User: What chemical problem does this site on Pyrobaculum Cmr5, a CRISPR type III-B protein, pose for a 65-residue minibinder?

Target: MMRSRSLDLAVRCVEALKAVFGDQPDVLEGFRSRAREAAAQLYYSGLPYAATYMAAKASKEREKGGGWVSGSALMEQALREADLKALFERWRREEAVKDTAYELYGACIMRALRELASLDATDFLALVDKLNSPETQAVAGATVSEFAEWLKRLAEAAVP

Starting binder: SKRPFPADDADLYAGLKPGETYYEYLERHYEDVQEVLEQGGYSEEIEEILRAMLADLAELIAAAA

Predicted complex (target, then binder):
Amino acid sequence: MMRSRSLDLAVRCVEALKAVFGDQPDVLEGFRSRAREAAAQLYYSGLPYAATYMAAKASKEREKGGGWVSGSALMEQALREADLKALFERWRREEAVKDTAYELYGACIMRALRELASLDATDFLALVDKLNSPETQAVAGATVSEFAEWLKRLAEAAVP
Amino acid sequence: SKRPFPADDADLYAGLKPGETYYEYLERHYEDVQEVLEQGGYSEEIEEILRAMLADLAELIAAAA
């Protein structure tokens, strides 16, 4: 029985991050940077822009094995998968994560939208369309911002 | 200007509930960390972080009283 769902999810995010990427200081540092930046981005630019921006940054070209990794496809995986540790393990195996960690941070935001804001979209474009609704922004913005504040605090404490 | 837990106004604005004071905000966060820590089941590293956060919040609450 957990009173604060925002803190619980933020702890699960950091736990999954440390369990899977704890041996990669550059990835941890990137995650901390994303967490530090997100409160201002959510406040000044709003949730639809922030979600789209993270997906776009996650989808920057990847040349490992000649493959391309779509950031929106990764966000859709996060919308569908509640087990962040398993998701991060898969992404590590697939080499889908850059040191900038937009993939990992974006996944945490996708879980917050699903679990805390109760948005049921699992298609990324459908999600963004819902987020552009003013009533959805009002309801989801405060909840996701509280989560982002906890995640920022935890990332600052957990990453040297 | 005495809000060390939220780093800036954007964090506080986004985190405050309607009508909630900064003191009430701090107490709510303290209770949240306390509940999560009491549930347990996290790694030793995470629990240590949560205990440090709880101590920080306690100091801020005392200073705000």

Expert: A binder must cover the target's hydrophobic Leu7, Val11, Trp150 and Leu154 while accommodating the charges around them, including Arg3, Asp8, Glu15, Lys18, Glu146 and Arg153. All structures and outcomes here are computed, not measured.

User: In round 1, what happens with binder glutamate 45 to aspartate and leucine 50 to tyrosine?

Expert: Glu45 forms a salt bridge with target Lys18, and Leu50 grazes target Val11 and Leu154. The variant is a far poorer predicted binder, with no reliable placement. A shortened acid or a crowded ring could be responsible.

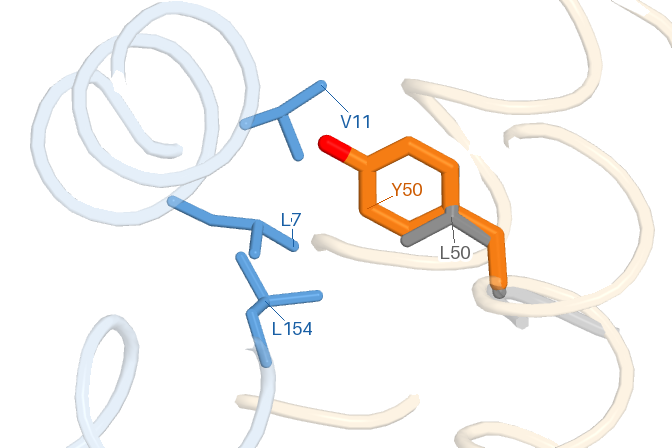
Leucine 50 to tyrosine, overlaid on the earlier pose near target Leu7, Val11 and Leu154, with the old side chain gray, the new orange and target residues blue. These views use one predicted model apiece and draw its polar contacts as dashes; the description keeps to bonds found in a majority of the models.

User: What about glutamine 39 to lysine?

Expert: Gln39 rests against target Met2. Predicted binding is much stronger, making this the current lead. Lysine keeps that contact and adds a salt bridge to target Asp8, the likely benefit. Binder Asp32 and Glu35 also gain hydrogen bonds to target Ser4.

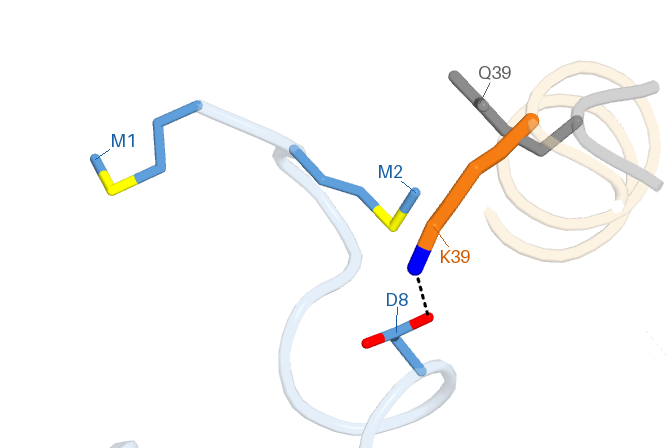
Glutamine 39 to lysine beside target Met1, Met2 and Asp8.

User: And valine 36 to leucine?

Expert: Valine sits against target Leu7. The mutant is inferior by the score, so valine stays. Leucine also reaches target Asp8 and Val11, but binder Glu35, Lys39 and Ser43 each lose a contact, suggesting that extra bulk shifts its neighbours.

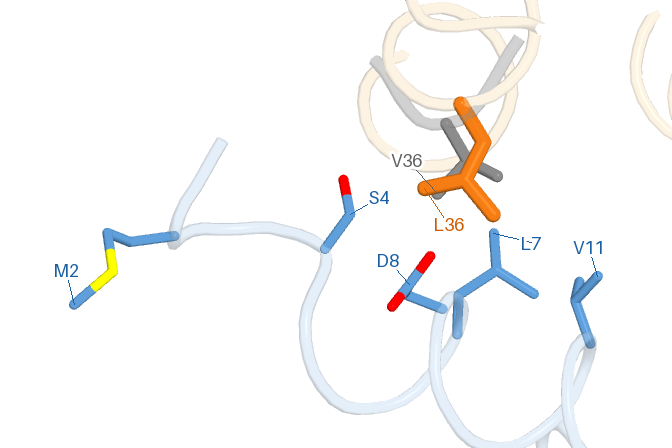
Valine 36 to leucine near target Leu7, Asp8 and Val11.

User: How do phenylalanine 5 to glutamine and isoleucine 49 to tryptophan fare?

Expert: Phe5 lies on target Trp150 and Arg153, and Ile49 on target Ala157 and Ala158. Predicted binding is far weaker, and no dependable complex emerges. Either losing the ring or overfilling the alanine patch might explain it.

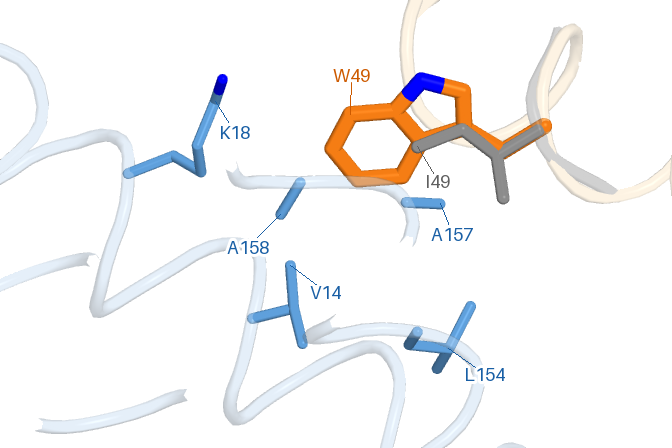
Isoleucine 49 to tryptophan near target Leu154, Ala157 and Ala158.

User: What does round 5 show for lysine 2 to isoleucine with tyrosine 13 to glutamate?

Expert: Lys2 skims target Glu156 and Ala157, while Tyr13 has no consistent partner. The score is essentially unchanged, and neither mutation is kept. Ile2 makes no lasting contact and Glu13 only brushes target Tyr43, so both positions seem peripheral in this lead.

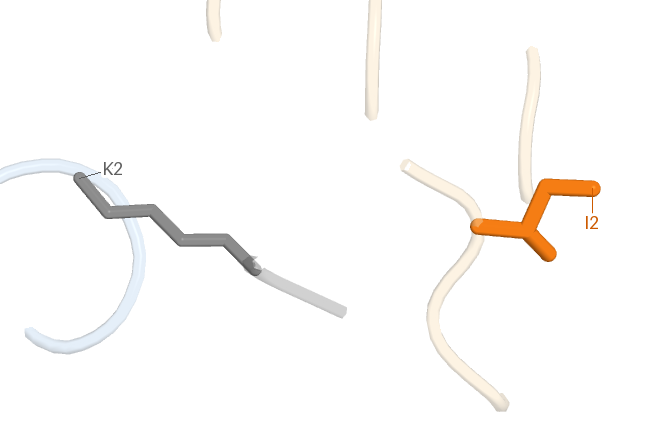
Lysine 2 to isoleucine, with no target residue close enough to draw.

User: And arginine 28 to methionine with glutamate 45 to isoleucine?

Expert: The originals form salt bridges with target Glu146 and Lys18, respectively. This is a much poorer predicted binder than the current lead, and its position is uncertain. Hydrophobic replacements cannot pair with those charges, though either loss could dominate.

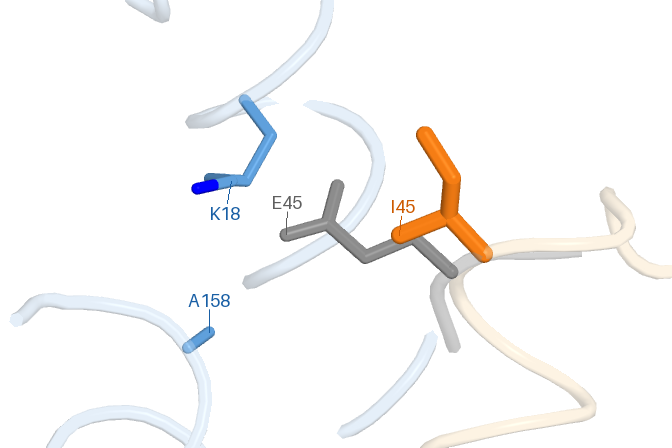
Glutamate 45 to isoleucine, overlaid on the earlier pose near target Lys18 and Ala158.

User: What of glutamate 35 to aspartate with lysine 39 to leucine?

Expert: Glu35 lies along target Met2 and Arg3 and hydrogen-bonds to Arg3 and Ser4; Lys39 contacts target Met2 and Asp8. The pair is far inferior by the score. Asp35 hardly reaches the target, and Leu39 touches Arg3 with no salt bridge. Length and charge probably both help hold the target's N-terminus.

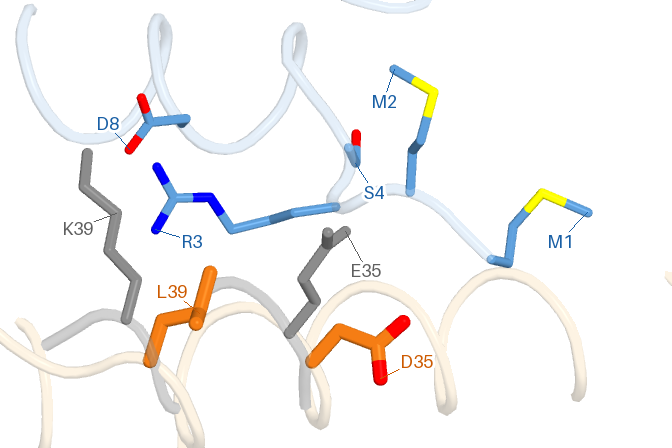
Glutamate 35 to aspartate and lysine 39 to leucine near target Met2, Arg3, Ser4 and Asp8.

User: Round 8 combines proline 4 to valine and aspartate 11 to alanine. What follows?

Expert: Pro4 brushes target Arg153. Asp11 pairs with target Lys152 but also sits near the like-charged Glu149. Predicted binding is stronger, and both mutations enter the current lead. Val4 packs against target Ala157, Ala11 grazes target Glu149, and binder Ala14 meets target Tyr43. Added packing and relieved repulsion may outweigh the lost salt bridge.

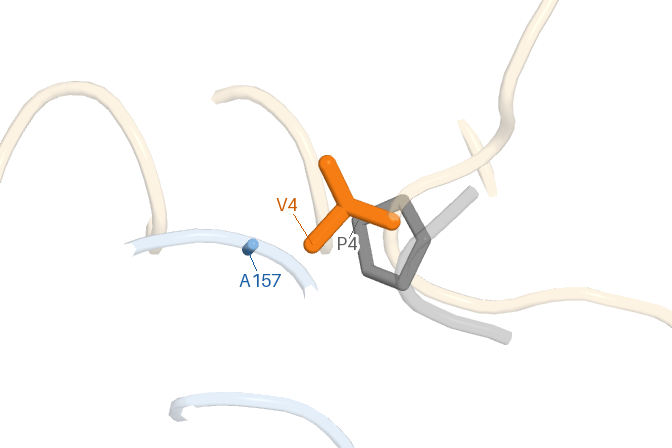
Proline 4 to valine beside target Ala157.

User: What about serine 43 to threonine?

Expert: Binder Ser43 hydrogen-bonds to target Glu15 through both backbone and side chain. Predicted binding is about the same, so serine remains. Threonine keeps only the backbone bond, which may be the more useful one.

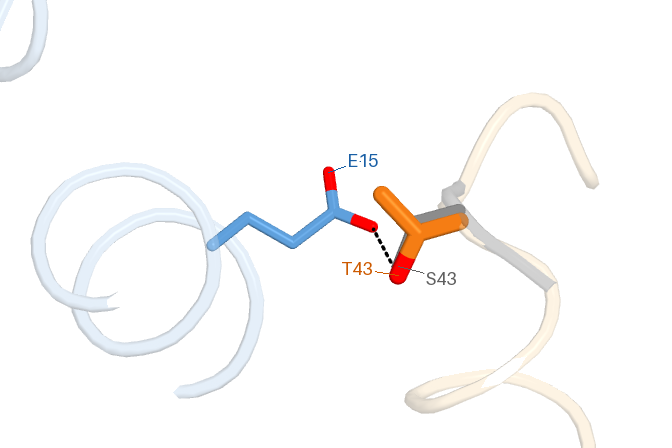
Serine 43 to threonine beside target Glu15.

User: And arginine 28 to glutamine with glutamate 35 to serine?

Expert: Arg28 now only grazes target Glu146, while Glu35 holds target Met2, Arg3 and Ser4. The result is a poorer predicted binder. Gln28 touches target Arg3, but Ser35 scarcely reaches Ser4, and binder Asp32 and Lys39 lose contacts. Shortening position 35 again seems to loosen this region, although the mutations are not separated.

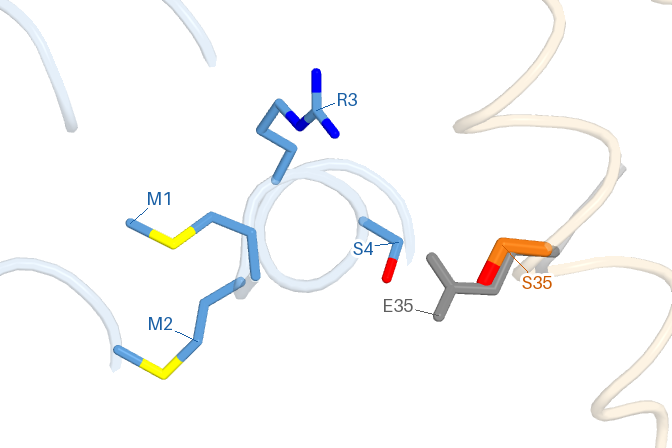
Glutamate 35 to serine near target Met2, Arg3 and Ser4.

User: How about valine 33 to phenylalanine with isoleucine 46 to histidine?

Expert: Val33 nestles against target Leu7 and Trp150, and Ile46 against target Val11, Val14 and Glu15. Predicted binding is much weaker, without a trustworthy docked structure. One or both rings may be too large for these spaces.

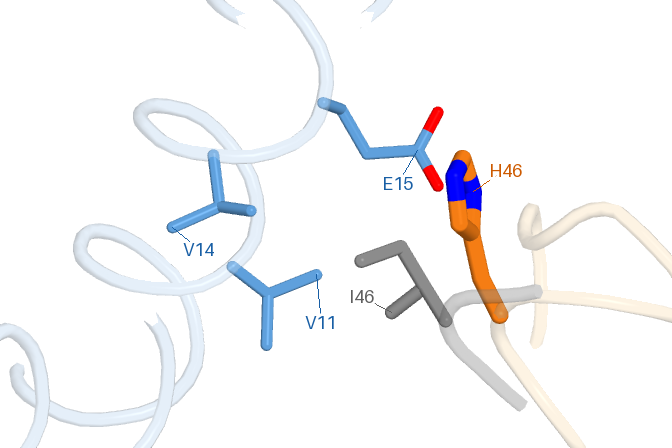
Isoleucine 46 to histidine, overlaid on the earlier pose near target Val11, Val14 and Glu15.

User: What happens in round 12, with tyrosine 25 to glutamate and lysine 39 to histidine?

Expert: Tyr25 hydrogen-bonds to target Arg153, and Lys39 contacts target Met2 and Asp8. This variant is inferior to the current lead by the score. Glu25 finds no regular partner, while His39, shorter than lysine and usually neutral, keeps Met2 but not Asp8. Either missing polar link could matter.

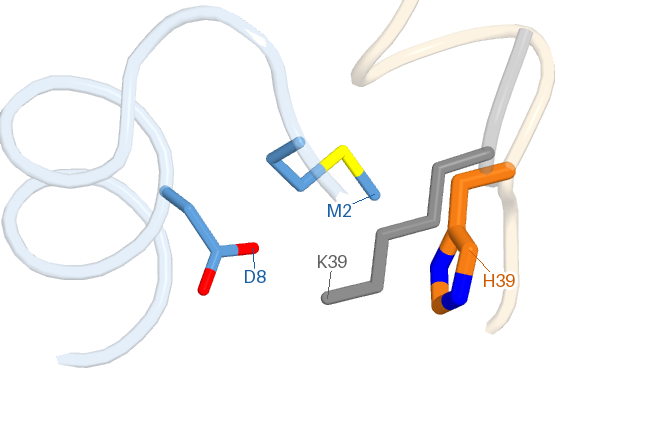
Lysine 39 to histidine near target Met2 and Asp8.

User: And valine 4 to glutamine with isoleucine 49 to tryptophan?

Expert: Both originals touch target Ala157, and Ile49 also covers Ala158. Together the mutations give a far poorer predicted binder. Gln4 makes a backbone hydrogen bond to target Arg153, and Trp49 spreads over target Trp150, Arg153, Leu154 and Ala157. However, binder Ile46 loses target Val14 and binder Met53 loses target Leu154, so tryptophan may displace existing packing.

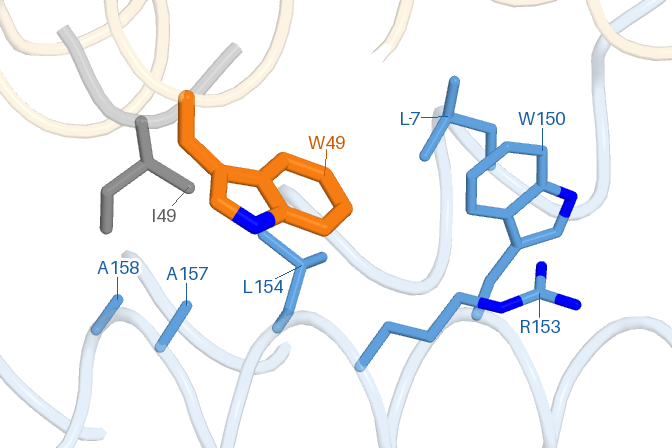
Isoleucine 49 to tryptophan near target Trp150, Arg153, Leu154 and Ala157.

User: What about phenylalanine 5 to tyrosine with isoleucine 46 to serine?

Expert: Phe5 leans on target Trp150 and Arg153, and Ile46 on target Val11, Val14 and Glu15. The variant is superior by the score and becomes the current lead. Tyr5 preserves the ring contacts and hydrogen-bonds to Arg153; Ser46 gives up the valines but hydrogen-bonds to Glu15. Each hydroxyl finds a charged partner, so either could supply the gain.

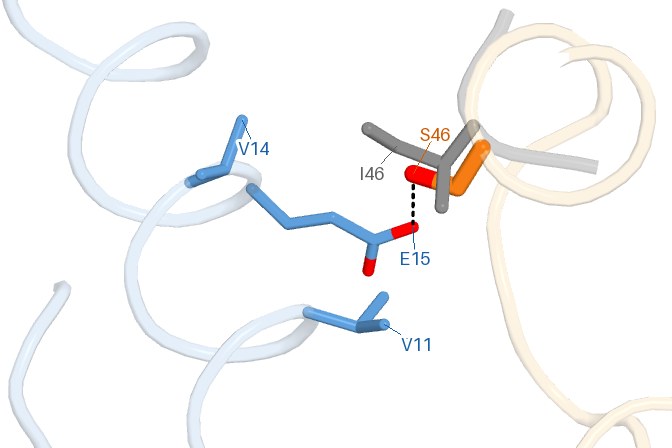
Isoleucine 46 to serine near target Val11, Val14 and Glu15.

User: How does valine 36 to leucine behave in this background?

Expert: Val36 still contacts target Leu7. This time predicted binding is roughly level, and valine is retained. Leucine adds target Asp8, while binder Leu50 loses target Val11. As in round 3, it seems to trade contacts, though the contacts don't explain why the cost differs.

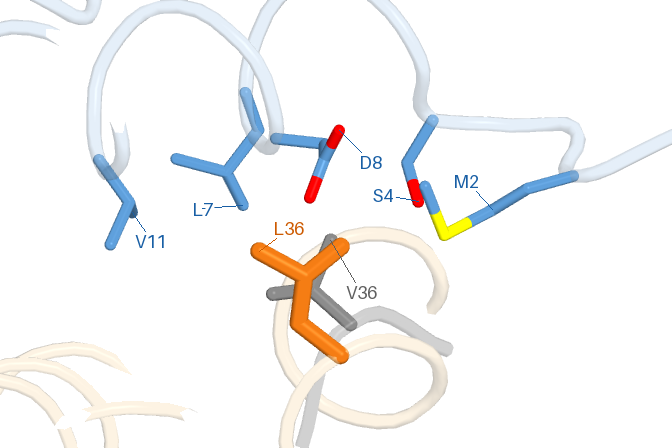
Valine 36 to leucine beside target Leu7, Asp8 and Val11.

User: And arginine 28 to glutamine with aspartate 32 to asparagine?

Expert: In this lead Arg28 forms a salt bridge with target Glu146. Asp32, also near that acid, pairs with target Arg3 and bonds to Ser4. Predicted binding is weaker. Gln28 has no stable contact, while Asn32 bonds to target Ser4 and touches Trp150. Losing two salt bridges probably outweighs removing the repulsion.

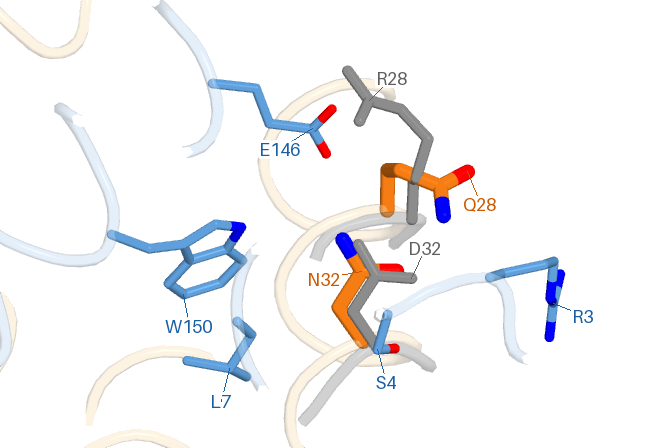
Aspartate 32 to asparagine and arginine 28 to glutamine near target Arg3, Ser4, Glu146 and Trp150.

User: What of arginine 28 to lysine with tyrosine 42 to tryptophan?

Expert: Arg28 pairs with target Glu146; Tyr42 hydrogen-bonds to target Asp8 and covers Val11 and Glu15. The variant is a poorer predicted binder and is set aside. Lys28 merely brushes target Arg3, despite keeping the charge. Trp42 extends to target Arg12 but lacks the Asp8 hydrogen bond, suggesting that broader contact cannot replace these specific pairings.

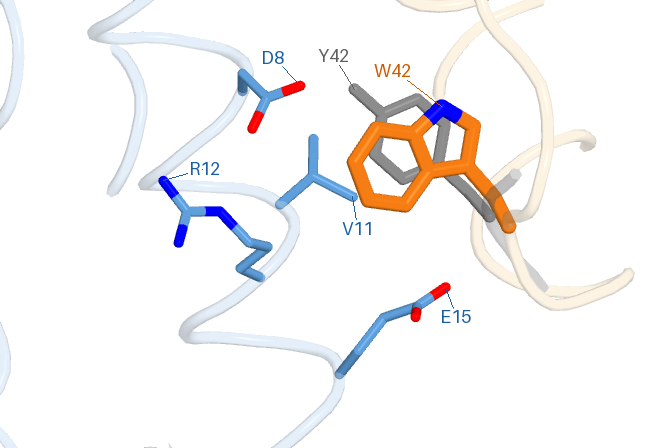
Tyrosine 42 to tryptophan near target Asp8, Val11, Arg12 and Glu15.

User: Which design comes out best overall?

Expert: The round 14 design, carrying Val4, Tyr5, Ala11, Lys39 and Ser46, has a confidently modelled interface and far stronger predicted binding than the start.

Final binder: SKRVYPADDAALYAGLKPGETYYEYLERHYEDVQEVLEKGGYSEESEEILRAMLADLAELIAAAA

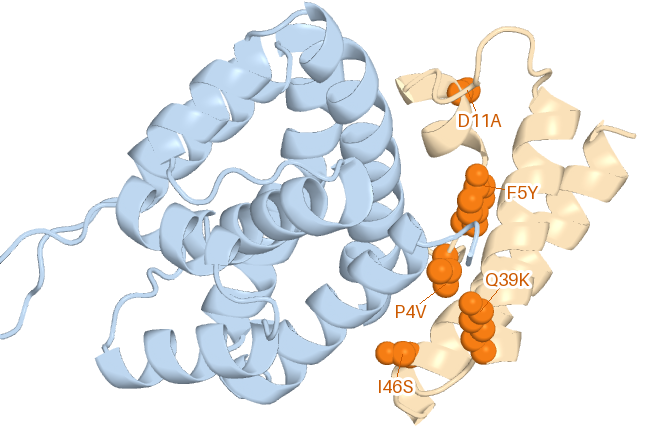
The final complex, with the target pale blue, the binder pale orange and side chains that differ from the start as orange spheres.

User: So what does this target want from a binder?

Expert: The predictions favor moderately sized hydrophobic side chains in the centre: binder Val33, Val36, Leu50 and Met53 over target Leu7, Val11, Trp150 and Leu154, with binder Val4 and Ile49 at target Ala157. Binder Tyr5 suits target Trp150 and Arg153 by offering both a ring and a hydroxyl.

Around this, they favor polar groups with the right reach: binder Asp32 and Glu35 for target Arg3 and Ser4, Arg28 for Glu146, Tyr42 for Asp8, Ser43 and Ser46 for Glu15, and Glu45 for Lys18. Binder Lys39 is the clearest single gain, although the final model shows only its Met2 contact, without the Asp8 salt bridge.

They disfavor shortening binder Glu35 or Glu45, replacing Arg28 or Lys39, and putting rings at binder positions 33, 46, 49 or 50. Those warnings come from paired mutations, so the blame on any one position remains uncertain.